The target is the DUF7793 domain-containing protein from Brumimicrobium.

Target sequence: MKNKVEFDSPVAHIIKDERGFFLFTLKDTTSVYDLEETRQQFDFFINNSNGKPYKVLMDATGSFTFPTEEAFEYFFEHNKEVNKTAIVVTSLPMQLLMGHMLKHERTTNTKLFKSRDEAVEWLTSSLL

Starting nanobody (VHH), numbered sequentially along the chain: QVQLQESGGGSVQAGGSLTLSCAASGYTANTLVAGWFRQAPGKENEGVAAIVARFGITTYADSVKGRFTISRDNAKDTVYLRMNSLKPEDTAIYYCASVFKNGPHRPNRLYWGQGTQVTVSS

All structures and binding outcomes described here were computed, and none was measured.

## Candidate 1: V52R

With V52R, predicted affinity rose. The valine in CDR2 had only grazed the target's H100 and M101. Arginine lay against M101, formed salt bridges with E69 and E105, and made a backbone hydrogen bond to H100, while binder A97 lost contact with target P93. The new polar interactions probably helped, although this comparison could not show which mattered. This candidate became the reference, the design on which subsequent swaps were made.

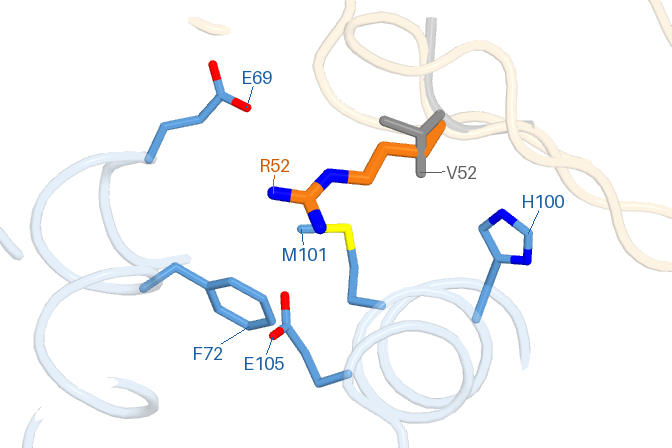
V52R near target E69, F72, H100, M101 and E105, with the old side chain in gray, the new one in orange and target residues in blue. Throughout, dashed lines are the polar contacts of just the one model drawn; the description keeps to bonds found in a majority of the models.

## Candidate 2: R54K

R54K left computed binding essentially unchanged. Lysine preserved the salt bridge from this CDR2 position to target E73 and added contact with E69. Either positively charged side chain appeared to suit this acidic patch, and the reference kept its arginine.

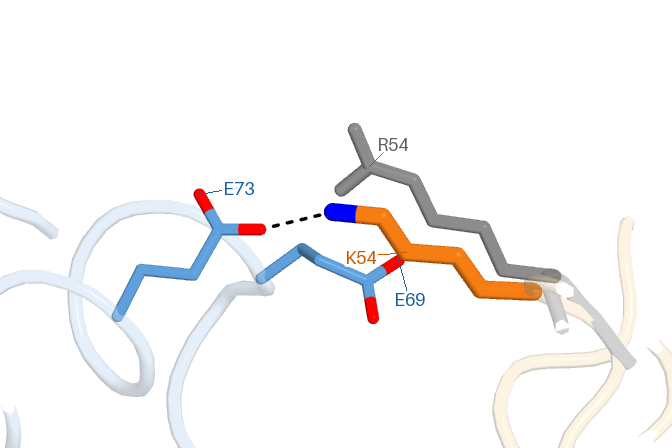
R54K beside target E69 and E73.

## Candidate 3: P107W

Predicted affinity held steady after P107W. In CDR3, proline had rested against target T30 and S31, whereas tryptophan met T30 and V32. Elsewhere, binder V33 reached target H100 and binder R54 reached E69. The much larger ring brought no evident advantage along this target loop and was not retained.

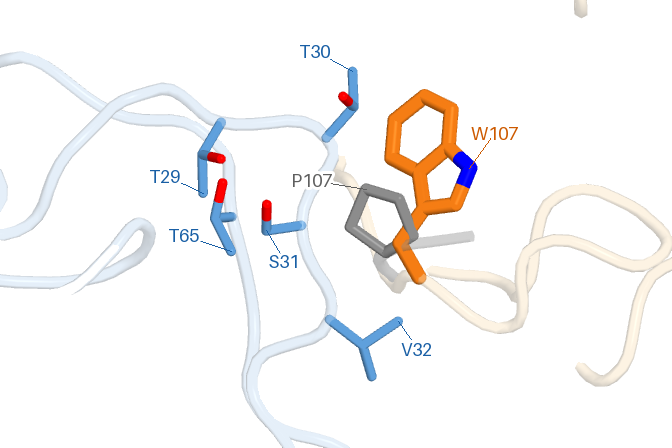
P107W with target T29, T30, S31, V32 and T65.

## Candidate 4: T59S/S98G/V99P

The combination T59S/S98G/V99P produced a predicted loss and was set aside. In CDR2, serine kept the hydrogen bond to target H100 but lacked threonine's packing against it. The CDR3 swaps changed little locally: position 98 still skimmed target L97, and position 99 still met F66. Binder L110, however, lost contact with L97. Looser packing or an altered CDR3 backbone could have been responsible, but no single swap could be blamed.

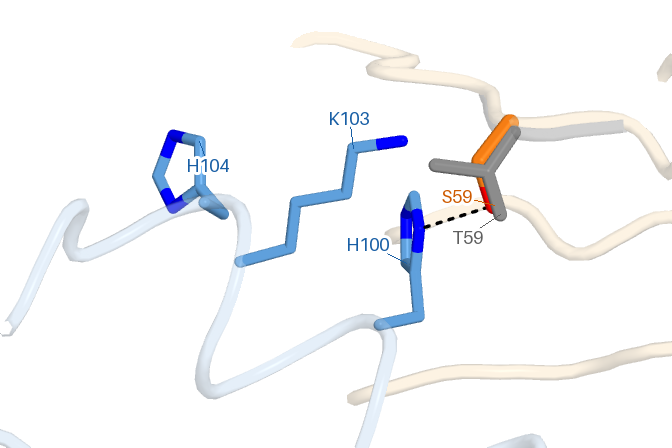
The T59S swap of this candidate, with target H100, K103 and H104.

## Candidate 5: I57S/P107G/N108R

Computed binding went up with I57S/P107G/N108R. Serine at CDR2 position 57 retained the backbone hydrogen bond to target H100 but gave up isoleucine's contact with H104. In CDR3, glycine only brushed target T30 and V32, where proline had sat against T30 and S31. Arginine at 108 preserved the main-chain hydrogen bond with F66 and leaned on T68, replacing asparagine's packing against F66 and its bond to the P67 backbone. These contacts did not readily explain the result, and the swaps were carried forward together as the new reference.

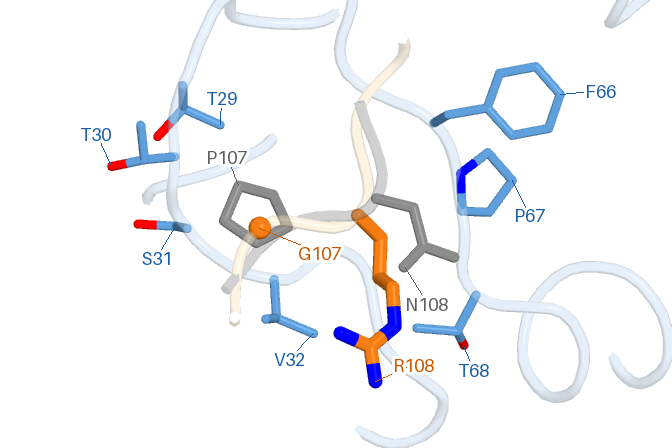
N108R and P107G along target T29, T30, S31, V32, F66, P67 and T68.

## Candidate 6: L32I

L32I lowered predicted affinity. The CDR1 leucine had spanned target F66, E69 and M101, but isoleucine retained only E69. Because isoleucine branches closer to the backbone, its shape may have kept it from the hydrophobic side chains. New contacts from binder S57 to target H100 and from binder H105 to T30 did not compensate, so leucine stayed.

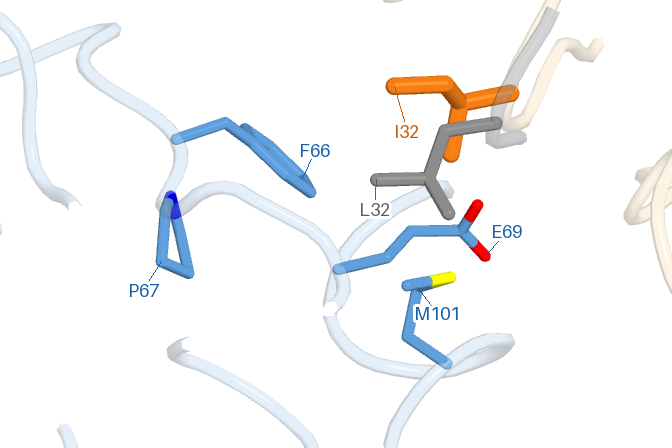
L32I among target F66, P67, E69 and M101.

## Candidate 7: R52V

The reversion R52V caused a large predicted loss and was discarded. Valine made only glancing contact with target H100, forfeiting the backbone hydrogen bond to that residue, the salt bridges to E69 and E105, and the packing against M101. Binder W112 also came away from target P93, although binder H105 gained T30. Together with candidate 1, this suggested that valine fitted poorly here, without establishing which lost interaction counted most.

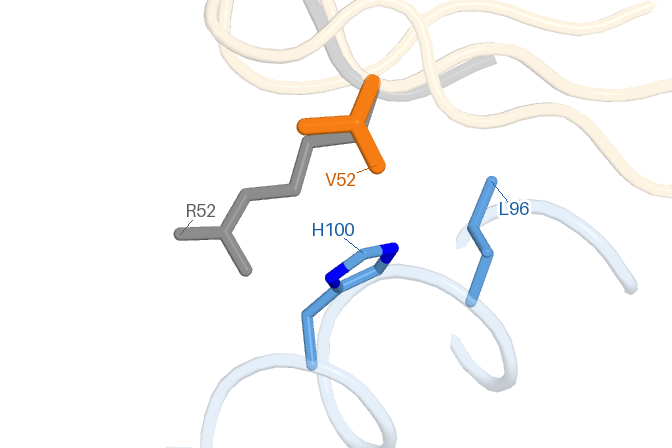
R52V with target L96 and H100, the old binder being superimposed on the new pose.

## Candidate 8: L32H

L32H made no appreciable difference to computed binding, and the reference stood. Histidine lost leucine's contact with target F66, but stayed against E69 and M101 and added a hydrogen bond to E69. Set beside the isoleucine result, this suggested that reaching M101, or making a compensating polar contact, mattered more than hydrophobicity alone.

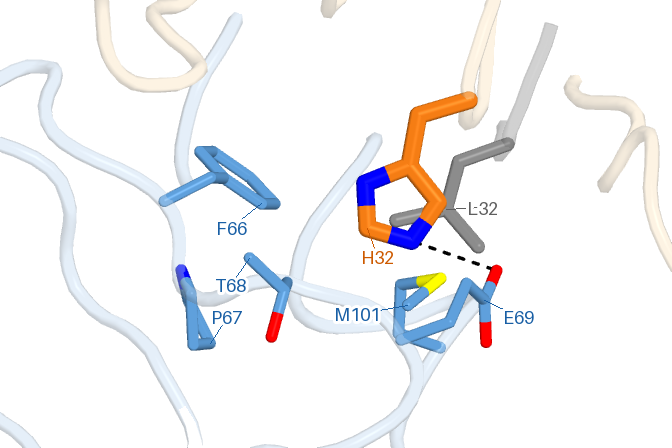
L32H with target F66, P67, T68, E69 and M101.

## Candidate 9: R109F

Predicted affinity fell sharply with R109F. The CDR3 arginine had formed a salt bridge with target D28 and lain against F64. The phenylalanine variant could not be placed reliably on the target, so its contacts were unknown. An uncharged aromatic ring cannot pair with aspartate, which offered a plausible explanation, and arginine was kept.

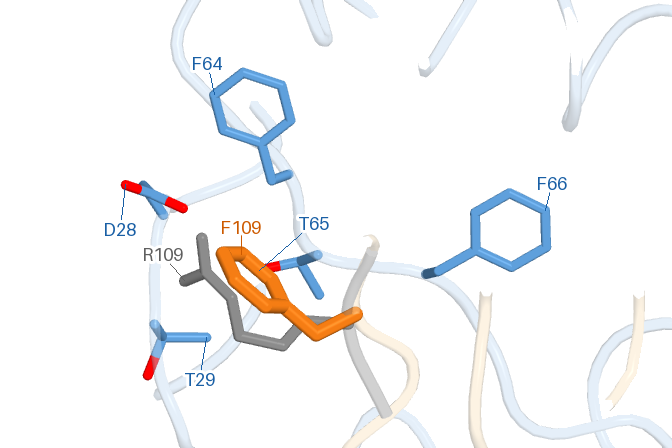
R109F near target D28, T29, F64, T65 and F66, with the variant overlaid on the earlier design's pose.

## Candidate 10: A50G

A50G sent computed binding steeply down and was not adopted. The CDR2 alanine had nestled against target L96 and H100, whereas glycine retained only a faint contact with H100. Removing the methyl group probably left a gap against the target helix, and glycine's flexibility may also have loosened the binder's own strand.

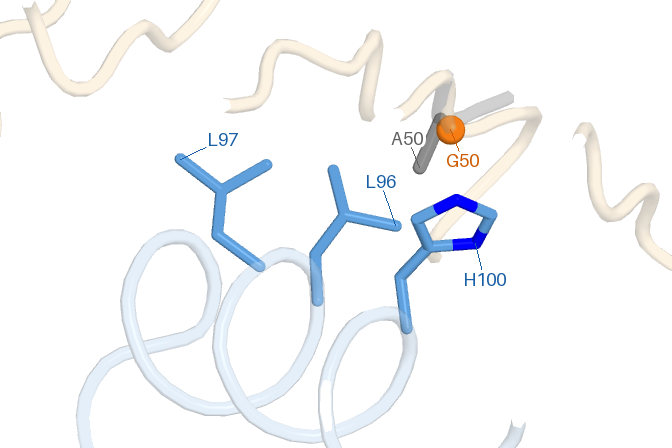
A50G facing target L96, L97 and H100.

## Candidate 11: R108M

R108M gave a predicted gain and became the reference. Both residues made the main-chain hydrogen bond with target F66, but methionine lay along F66, P67 and T68, where arginine had packed only against T68. A flexible, nonpolar side chain seemed well matched to this uncharged stretch. Contacts also shifted elsewhere: binder L32 exchanged target F66 for F72, binder V33 gained H100, and binder S57 formed a hydrogen bond to H104.

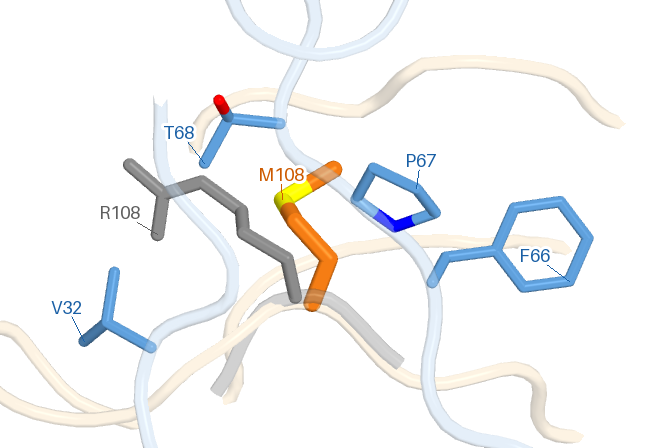
R108M with target V32, F66, P67 and T68.

## Candidate 12: G35Q/A97G/G107R

A large predicted loss followed G35Q/A97G/G107R, leaving the reference in place. Glutamine at CDR1 position 35 pressed against target L96 and L97, which glycine had scarcely reached, and bonded to the backbones of P93 and L97. In CDR3, A97G removed light contacts with P93 and L97. Arginine at 107 touched target T30 and bonded to the T29 backbone, but lost the main-chain bond that glycine had by then formed with T30.

Among other shifts, binder L32, V33 and R106 lost target F72, H100 and T30, respectively. Inserting a polar side chain against a hydrophobic helix face may have been costly, but the swaps were not tested separately.

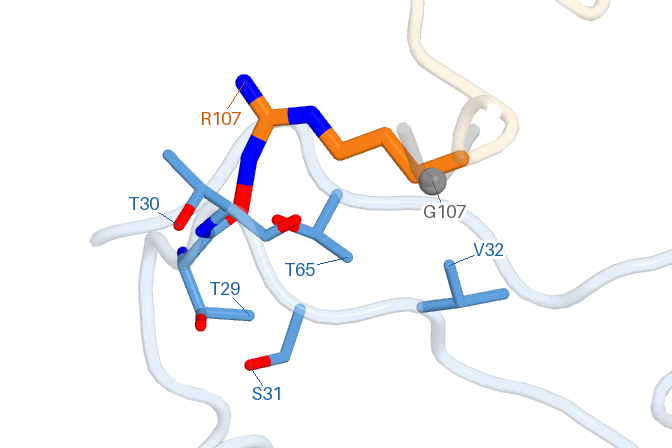
The G107R swap of this candidate, with target T29, T30, S31, V32 and T65.

## Candidate 13: I51S

Computed binding stayed level with I51S, which was not carried forward. Isoleucine and serine at this CDR2 position both had only marginal contact with target H100. Binder R52 gained a salt bridge to target E105 and binder S57 a hydrogen bond to H100, while binder V33 and T59 lost H100 and K103, respectively. These shifts had no evident net effect.

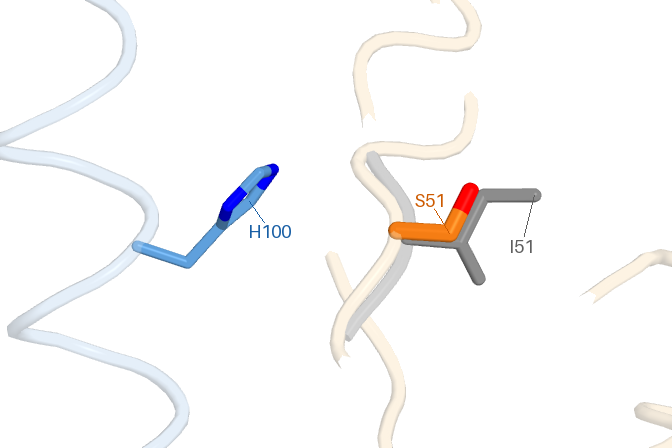
I51S near target H100.

## Candidate 14: I51F

With I51F, predicted affinity neither rose nor fell appreciably. Phenylalanine, like isoleucine, hardly reached target H100. Since both a small polar residue and a large aromatic one were tolerated, this side chain probably contributed little to the interface. The reference kept isoleucine.

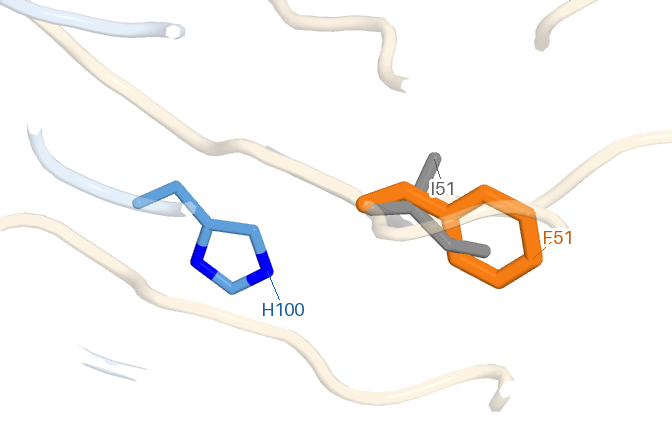
I51F near target H100.

## Candidate 15: L32F/R54H/R109K

Computed binding went down with L32F/R54H/R109K, and the reference was retained. Phenylalanine at 32 added target F66 and T68 to leucine's contacts with E69, F72 and M101. Histidine at 54 lost the salt bridge to E73 and only grazed E69. Lysine at 109 kept the bridge to D28 and lay against T29, T30 and F64, without arginine's bond to the T29 backbone. Binder V33 also traded target H100 and M101 for F66. The missing charge at 54 or crowding in CDR1 could each have contributed.

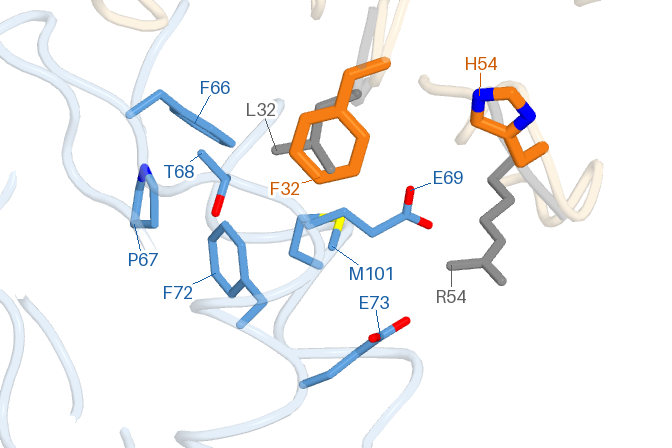
L32F and R54H with target F66, P67, T68, E69, F72, E73 and M101.

## Candidate 16: R109K

On its own, R109K yielded neither a predicted gain nor a loss, and arginine remained. Lysine again paired with target D28 and rested against T29, T30 and F64, so the bond to the T29 backbone appeared dispensable. The contrast with phenylalanine pointed to a need for a flexible, positively charged side chain. It also suggested that the predicted loss in candidate 15 involved L32F, R54H or the swaps in combination.

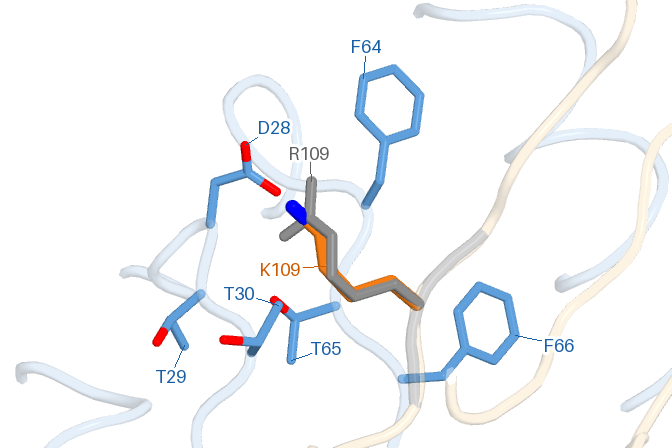
R109K with target D28, T29, T30, F64, T65 and F66.

## Candidate 17: R52G

R52G left predicted affinity about where it was, and the reference did not change. Glycine gave up the salt bridge to target E69 and the contact with M101, yet kept the backbone hydrogen bond to H100. Binder S57 moved its hydrogen bond from target H104 to H100, and binder T59 lost K103. Arginine's charge was therefore apparently not essential in this background. The backbone bond, shared by arginine and glycine but absent with valine, better explained the results at this position; valine's branching may have hindered it.

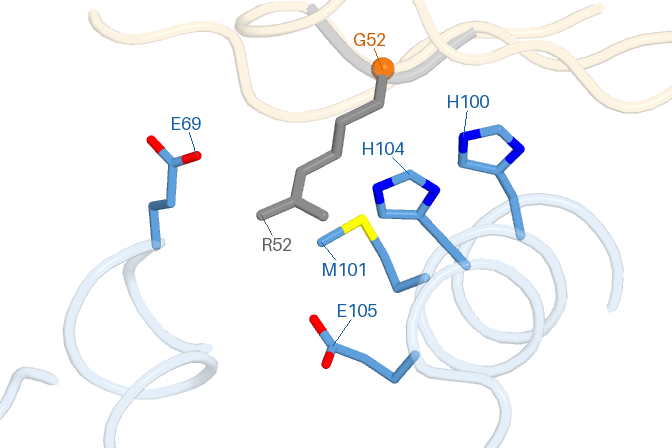
R52G with target E69, H100, M101, H104 and E105.

## Candidate 18: M108P

Predicted affinity fell with M108P, so methionine was kept. Proline preserved the main-chain hydrogen bond with target F66 and contacts with F66 and T68, but no longer reached P67. Neighboring binder G107 lost its backbone bond with target T30, and binder L32 and V33 lost F72 and H100, although binder R52 gained a salt bridge to E105. The short, rigid ring may have both covered less surface and constrained CDR3 unfavorably.

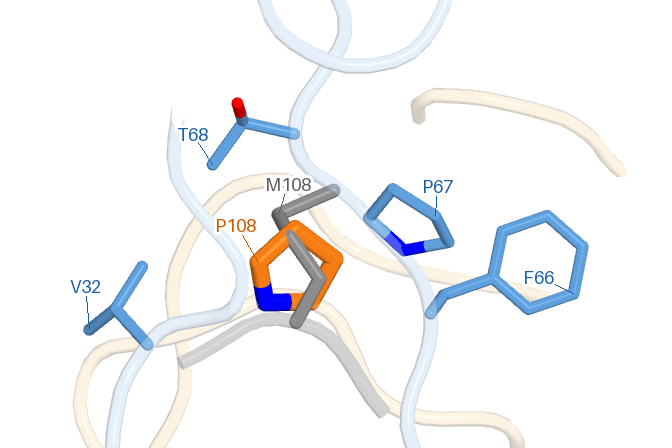
M108P with target V32, F66, P67 and T68.

## The final design and the target's preferences

The best design overall was candidate 11, which carried V52R/I57S/P107G/N108M relative to the start. Its interface was modelled with confidence, and its predicted affinity was far higher than that of the starting nanobody.

Final sequence: QVQLQESGGGSVQAGGSLTLSCAASGYTANTLVAGWFRQAPGKENEGVAAIRARFGSTTYADSVKGRFTISRDNAKDTVYLRMNSLKPEDTAIYYCASVFKNGPHRGMRLYWGQGTQVTVSS

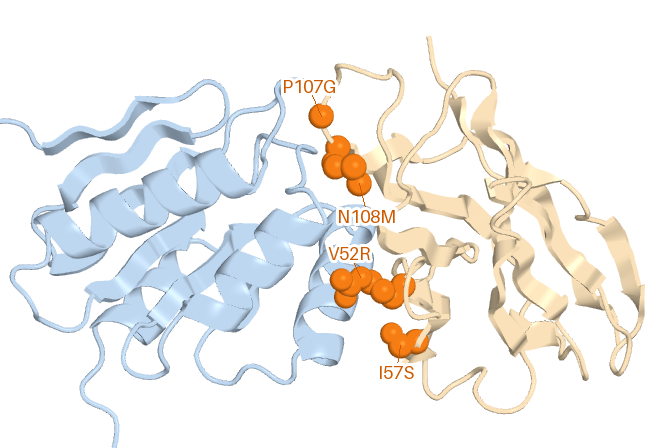
The final complex, with the target in pale blue, the binder in pale orange and the side chains that differ from the start as orange spheres.

The predictions favored a CDR3 that paired its backbone with the target's loops, through binder G107 to T30, M108 to F66 and L110 to F64. Methionine was the preferred side chain at 108, covering target F66 to T68, and position 109 called for arginine or lysine opposite D28. Binder L110, W112, F37, N45 and V33 covered the largely hydrophobic surface formed by target F64, F66 and the helix from L92 to M101, although these binder positions were never varied.

Around target H100, the predictions favored close fit: alanine at binder position 50, and a residue at 52 that allowed the backbone hydrogen bond, as arginine and glycine did. Binder S57 and T59 also bonded to H100, but were never tested singly. Leucine or histidine at 32 suited target E69 and M101, and either arginine or lysine at 54 paired with E73, while position 51 was permissive. The choices to avoid, on the computed evidence, were isoleucine at 32, glycine at 50, valine at 52, proline at 108 and phenylalanine at 109.